# Fitting a minibinder to an Arc family DNA-binding protein

The surface this binder covers is long and mostly helical. It has an acidic patch near one end, followed by a run of hydrophobic side chains interspersed with glutamine, lysines and serines. It belongs to an Arc family DNA-binding protein from Morganellaceae, and the sequence here may be one domain of it.

Target sequence: MAKKDVQLNIRMTQELKDRIEKSAKINNRTINAEAITLIEIALSGVAIPQNLVPDDLITQGIIDEEDRETLNNMLSELIQDQVSKFTEKAVDSLHKSIKTLSDNKTKL

The starting minibinder has 84 residues in two helices: NHMSPKRRKRLKRIRRLVKKLKKTADKENAEAVKKAKEIFKEVGKKDTDALEEAIAKFKNELEELLEKILKATPVMFEEFVAEA

Computed backbone of the complex, before any changes:
Amino acid sequence: MAKKDVQLNIRMTQELKDRIEKSAKINNRTINAEAITLIEIALSGVAIPQNLVPDDLITQGIIDEEDRETLNNMLSELIQDQVSKFTEKAVDSLHKSIKTLSDNKTKL
Amino acid sequence: NHMSPKRRKRLKRIRRLVKKLKKTADKENAEAVKKAKEIFKEVGKKDTDALEEAIAKFKNELEELLEKILKATPVMFEEFVAEA
């Protein structure tokens, strides 16, 4: 947990602020918590290639279609797991930074 | 199930291949996380523009992580072919 919180003034368009506030109301969260959640969701959206197994393995007869399906499923799962691990582990620091920024902006 | 012993051996090799790739992926993931943490530290010193920039840099680090994992797979596939 970050001991020293850093204050940043966050400027955004009124439109963006309104969108965040609307989302926060819907989800029963503070603006700070909702902004953190929205950034986490945005950070999870990364395109993963569809063709993970080289066609050469199939055309050369080294694996069959069943093997390809198995391998493709395992690789897709591995990549999805890596995305989840990266997001979870990196996001703790992001949560602290965003919360600090938001808290400092609305400092009471 | 009706799977032959030869097919079971191929599946074992496939699982070993994926496990070996996972070791590489875990290593690259740890380095990517380290870089992402430094990016987010800079957000704490800056403003809203810094936040949007950090999100973009974070996504780039994730894409680079995925690229490194995917680049490791052709080498492992070539080893798999050579052993077949």

Nothing here rests on binding measurements; every structure and effect is a prediction. Each variant is built on and compared with the baseline, the best design so far, and its swaps carry forward only if it becomes the new baseline.

## I14K and N29S

With I14K and N29S in the binder's first helix, predicted binding is weaker. Originally, I14 rests against target D67 and L71, while N29 hydrogen bonds to the side chain and backbone of target Q82. The variant cannot be placed reliably, but lysine may suit the leucine poorly, and serine may be too short for both bonds.

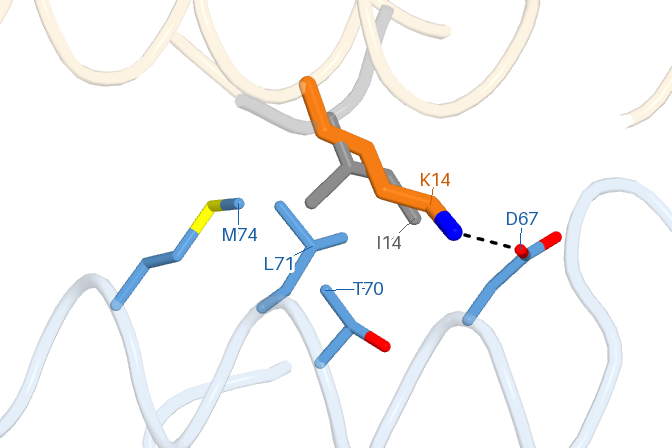
I14K beside target D67, T70, L71 and M74, with the old side chain gray, the new one orange and target residues blue. In every panel, a dashed line is a polar contact in that particular model; the description keeps to bonds found in a majority of the models.

## L21G and I69M

Swapping in L21G and I69M, one per helix, gives an expected weaker binder. In the baseline, L21 meets target L78 and I69 meets target Q82. The new arrangement is uncertain, though glycine plausibly costs both packing and helix stability.

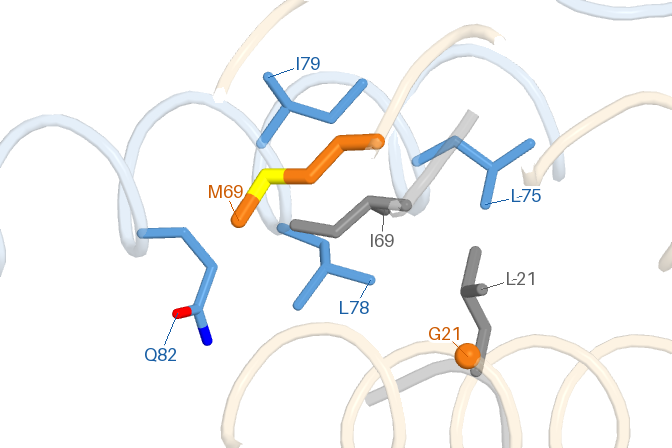
I69M and L21G with target L75, L78, I79 and Q82.

## R7V, A25T and D47F

The variant carrying R7V, A25T and D47F is less likely to bind, by the model. Binder R7 starts out salt-bridged to target E66 and D67, A25 lies against target Q82, and loop residue D47 has no steady partner. Valine cannot pair with those acids, which may matter, but no dependable complex emerges to explain the result.

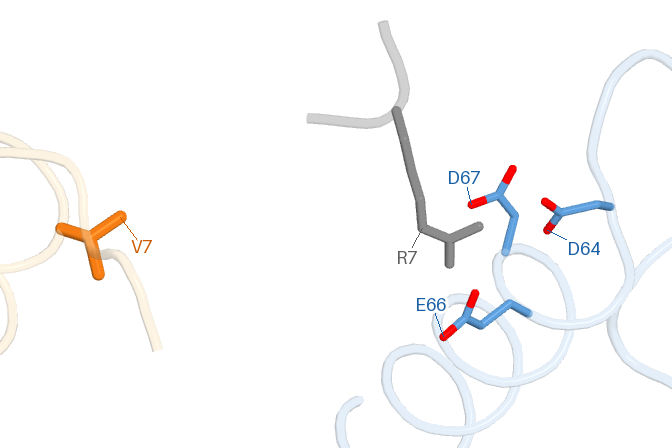
R7V near target D64, E66 and D67, with the variant overlaid on the earlier design's pose.

## T48I and E63D

T48I and E63D, both in the second helix, leave predicted binding about the same. The isoleucine only grazes target L101, and either acid at binder position 63 just brushes target V46. Binder D26 loses its salt bridge to target K85, with no evident net cost. The starting design remains the baseline.

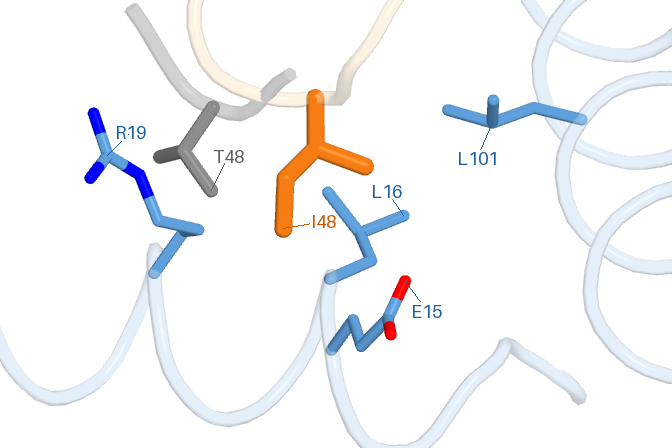
T48I with target E15, L16, R19 and L101, the old binder overlaid on the new pose.

## R7S, F58H and V81N

Predicted binding weakens with R7S, F58H and V81N. Besides R7's salt bridges, the baseline has F58 against target F86 and A90, and V81 against target I62. Removing a charge and making two hydrophobic contacts polar could each hurt, although the model cannot settle where this variant sits.

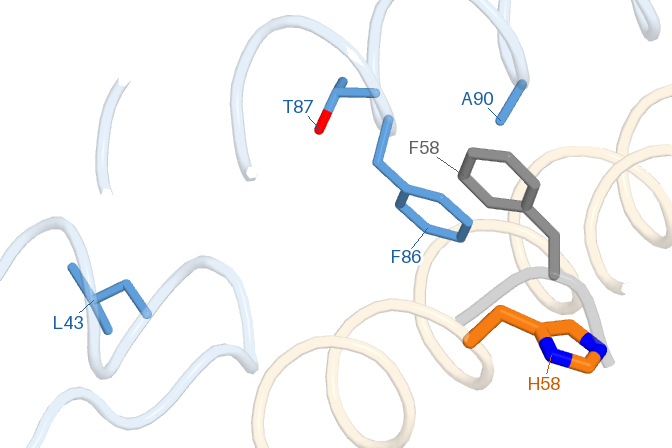
F58H among target L43, F86, T87 and A90.

## F40S

The single swap F40S, late in the first helix, makes predicted binding much stronger. Phenylalanine lies against target A90, S93 and L94. Serine stays in contact with the latter two, keeps the backbone hydrogen bond to target S97, and adds hydrogen bonds to target S93 and the backbone of L94.

Nearby, binder A36 now reaches target A90, and binder V43 and L51 reach target L94, while binder F58 and L65 leave target F86. The small polar side chain probably lets the helices nest more closely. This variant becomes the baseline.

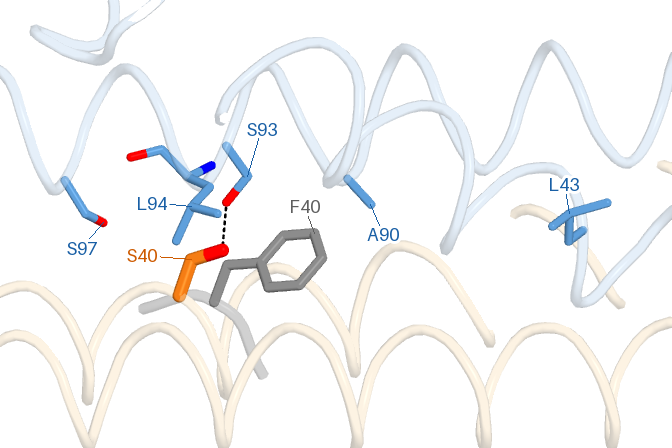
F40S with target L43, A90, S93, L94 and S97.

## A36Q, L62F and E63D

Combining A36Q, L62F and E63D yields a much weaker binder in the prediction. Each new side chain gains a neighbor: Q36 reaches target K89, F62 target L43, and D63 target V46. Yet binder S40 loses its hydrogen bonds to target S93 and L94, and binder V43 slips off L94. The added bulk may prop the helices apart.

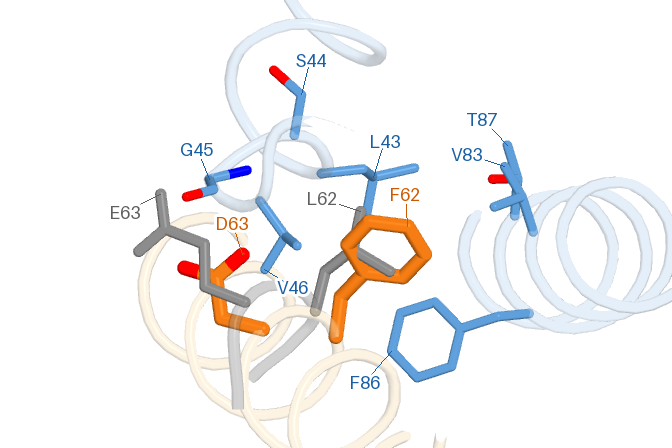
L62F and E63D near target L43, V46, V83 and F86.

## F58V

On its own, F58V in the second helix weakens predicted binding. The baseline's ring touches target A90 and L94, whereas valine touches target F86. Target L94 also loses its hydrogen bond from binder S40 and its packing with binder V43 and L51. Valine may be too small to support the surrounding fit.

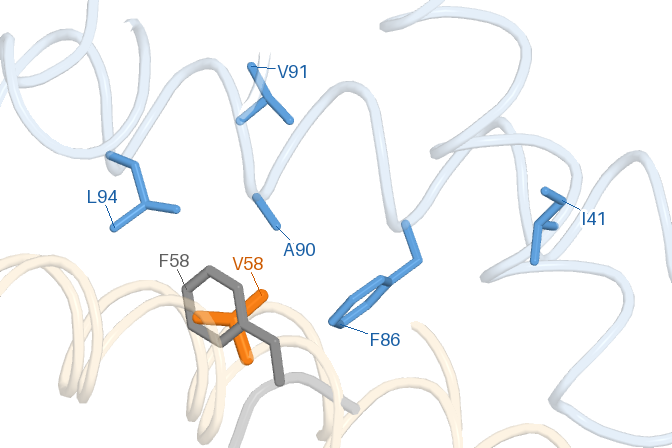
F58V with target I41, F86, A90, V91 and L94.

## R7H, R10Y and A36M

By the model, a variant with R7H, R10Y and A36M is far less likely to bind. The arginines' salt bridges to target D64, E66 and D67 disappear, leaving H7 hydrogen bonded to D64 and Y10 skimming target I62. Binder M36 extends to target K89, while S40 loses its bond to the target L94 backbone. Lost charge pairing and crowding may both contribute.

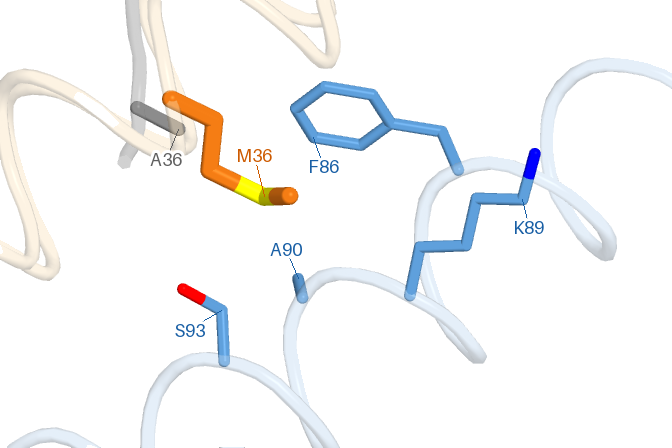
A36M facing target F86, K89, A90 and S93.

## K41Y

K41Y, in the first helix, is expected to make a weaker binder. Lysine and tyrosine both make only glancing contact with target S97, and binder F58 gains packing against target F86. These contacts do not explain the decline.

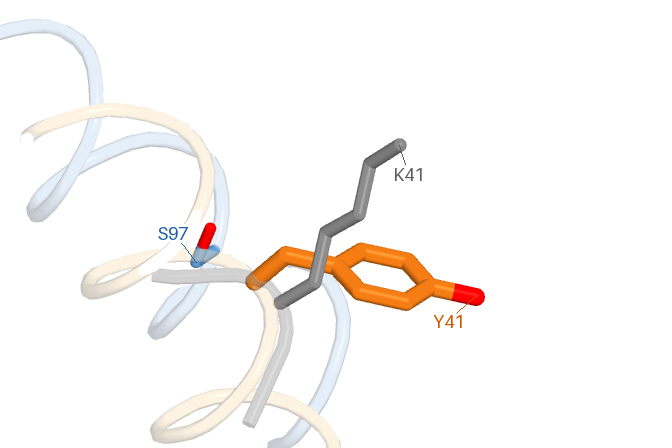
K41Y beside target S97.

## R15Y, V33Y and I69H

With R15Y, V33Y and I69H, predicted binding is much weaker. In the baseline, R15 grazes target M74, V33 sits against target F86 and K89, and I69 against target Q82. The rings may be hard to accommodate together, but without a trustworthy placement the cause stays open.

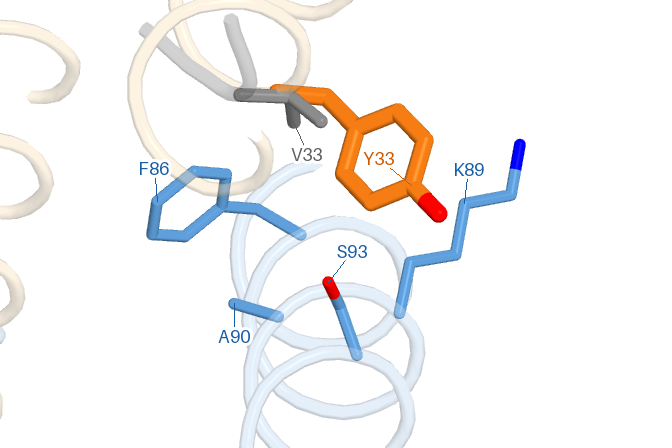
V33Y with target F86, K89, A90 and S93.

## D26S and A32L

The first-helix pair D26S and A32L lowers the modelled likelihood of binding. Serine preserves aspartate's hydrogen bond to target Q82 but drops the salt bridge to target K85. Leucine contacts target F86, as alanine does. The missing charge or the extra bulk could be responsible, though the T48I and E63D variant loses the same bridge without a net penalty.

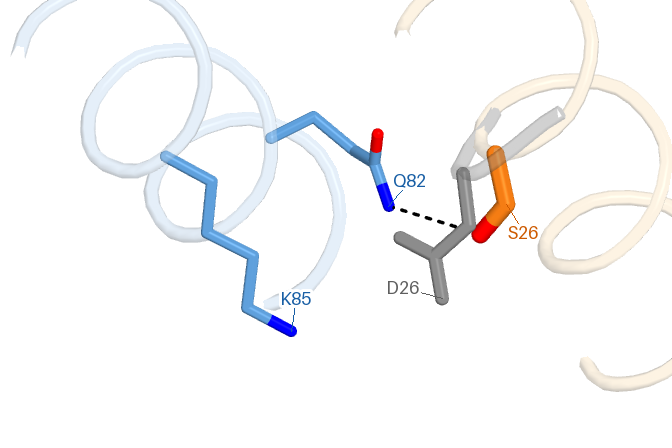
D26S opposite target Q82 and K85.

## R10Y

Made alone, R10Y gives weaker predicted binding. Arginine's salt bridges to target D64 and D67 give way to tyrosine packing against target I63 and D67, and binder I14, L17 and A84 each lose a contact. This acidic patch appears to prefer a positive partner to an aromatic one.

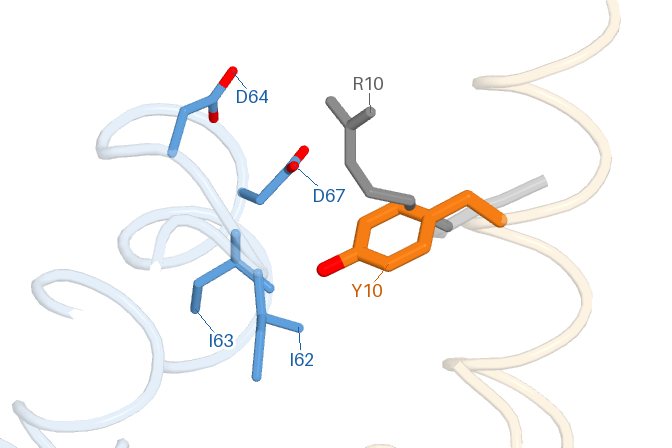
R10Y near target I62, I63, D64 and D67.

## R7N, D26Q and V33Y

Together, R7N, D26Q and V33Y produce an expected weaker binder. The two neutral amides hardly reach the target, giving up R7's salt bridges to target E66 and D67 and D26's bonds to target Q82 and K85. Position 33 trades target F86 for S93 while keeping K89. Lost charge pairing is a plausible cause, though no swap is isolated.

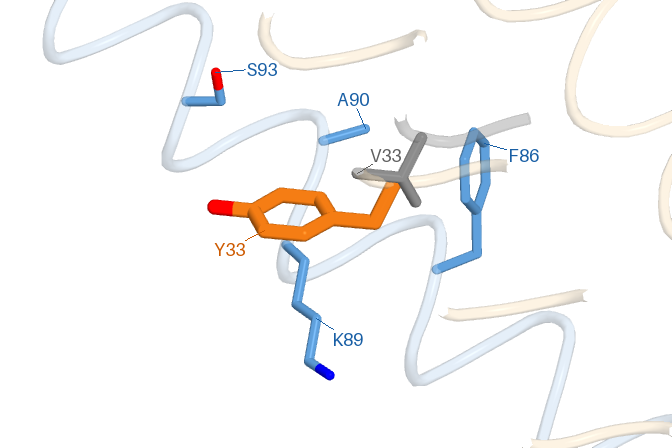
V33Y alongside target F86, K89, A90 and S93.

## L51H, I69S and F80W

Binding is predicted to weaken when the second helix takes L51H, I69S and F80W. Histidine keeps leucine's contact with target L94 and adds others, including a hydrogen bond to target R29. Serine lets go of target Q82, and position 80 shifts from target I62 to L57 while retaining I63. The new contacts apparently fail to offset what is disturbed.

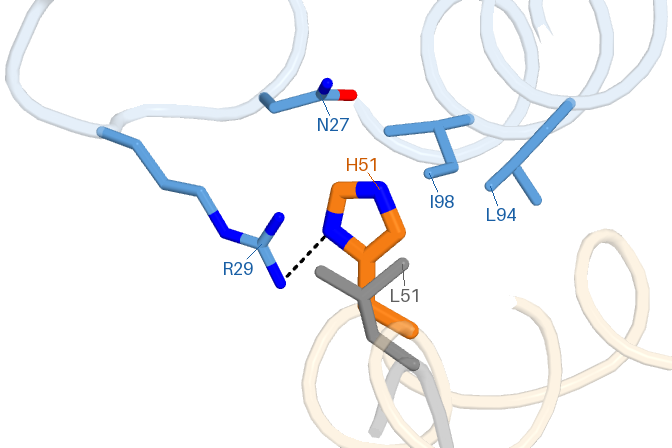
L51H among target N27, R29, L94 and I98.

## L21H and L62S

L21H and L62S make the design less likely to bind, by the model. Leucine's packing against target L78 fades to a light touch with H21, while S62 keeps target F86 but loses target V83. Binder L66 also leaves V83, and D26 loses its bridge to target K85. Polar side chains probably cover this hydrophobic stretch less well.

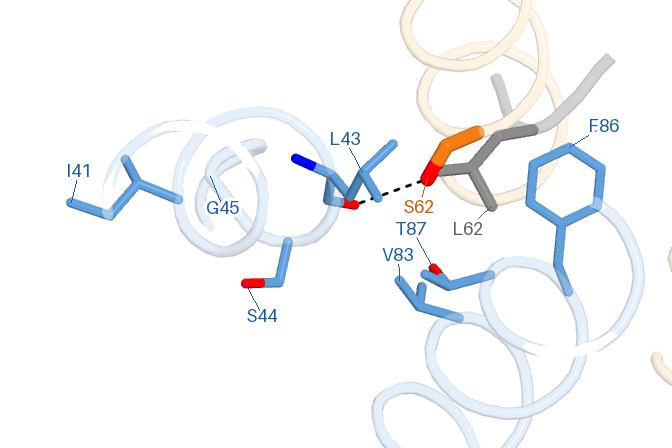
L62S with target L43, V83, F86 and T87.

## G44E and D47G

With G44E in the first helix and G47 replacing aspartate in the loop (D47G), predicted binding is stronger. Where G44 only brushes target S97 and L101, glutamate lies against target S97 and T100. The new glycine grazes target L101, and binder F58 and L62 gain target I39 and L43, respectively.

Longer reach at position 44 and a more flexible turn might each help seat the binder. Both swaps join F40S in the baseline.

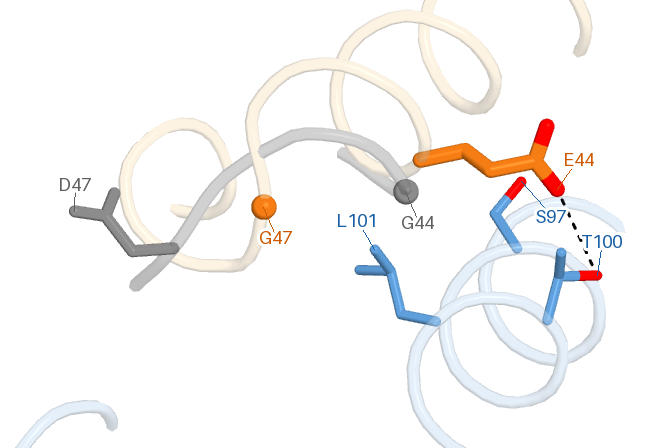
G44E and D47G near target S97, T100 and L101, the old binder overlaid on the new pose.

## T48L, F58I and F80L

The second-helix swaps T48L, F58I and F80L are expected to make a stronger binder. Threonine scarcely reaches target I31 and L101, but L48 packs against both and against target I20. Binder I58 keeps target I39 and trades A90 and L94 for L43 and F86, while L80 keeps target I62 and releases I63.

Binder D49 gains a salt bridge to target K17, and binder E52 engages target T13 and L16, although some first-helix packing is lost. Fuller contact with the target's N-terminal helices may explain the gain, but the credit cannot be divided. All three swaps carry forward.

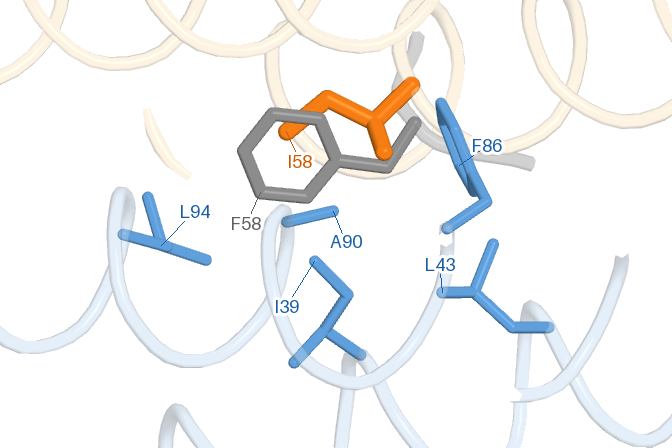
F58I with target I39, L43, F86, A90 and L94.

## The design with F40S, G44E, D47G, T48L, F58I and F80L

These swaps give the best design overall, with much stronger predicted binding than the start and a confidently modelled interface.

Final sequence: NHMSPKRRKRLKRIRRLVKKLKKTADKENAEAVKKAKEISKEVEKKGLDALEEAIAKIKNELEELLEKILKATPVMFEELVAEA

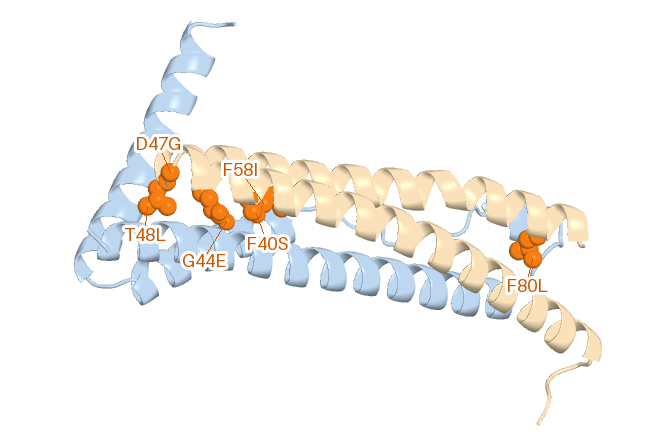
The whole final complex, with the target pale blue, the binder pale orange and side chains that differ from the start as orange spheres.

## What this target wants from a binder

The predictions most clearly favor a small hydrogen-bonding side chain at binder position 40, where serine fits against target S93 and L94. They also favor keeping alanine one turn away at position 36: both variants that enlarge it, alongside other swaps, disrupt the serine's bonding and have much weaker predicted binding.

At the acidic patch of target D64, E66 and D67, the model prefers binder R7 and R10, though only R10 is tested alone. Midway along, binder D26 and N29 supply polar partners for target Q82, and D26 also pairs with target K85.

Elsewhere the favored interface is largely hydrophobic, with binder I14 and L21 on target L71 and L78, binder V33, I58 and L62 around target F86, and binder I69 against target Q82. Around the binder's turn, the predictions favor E44, G47 and L48, each supported only as part of a group.

The changes to avoid, by the model, are removing the arginines that face the acids, crowding positions 36 and 40, shrinking position 58 to valine, putting tyrosine at position 41, and making the hydrophobic contacts polar.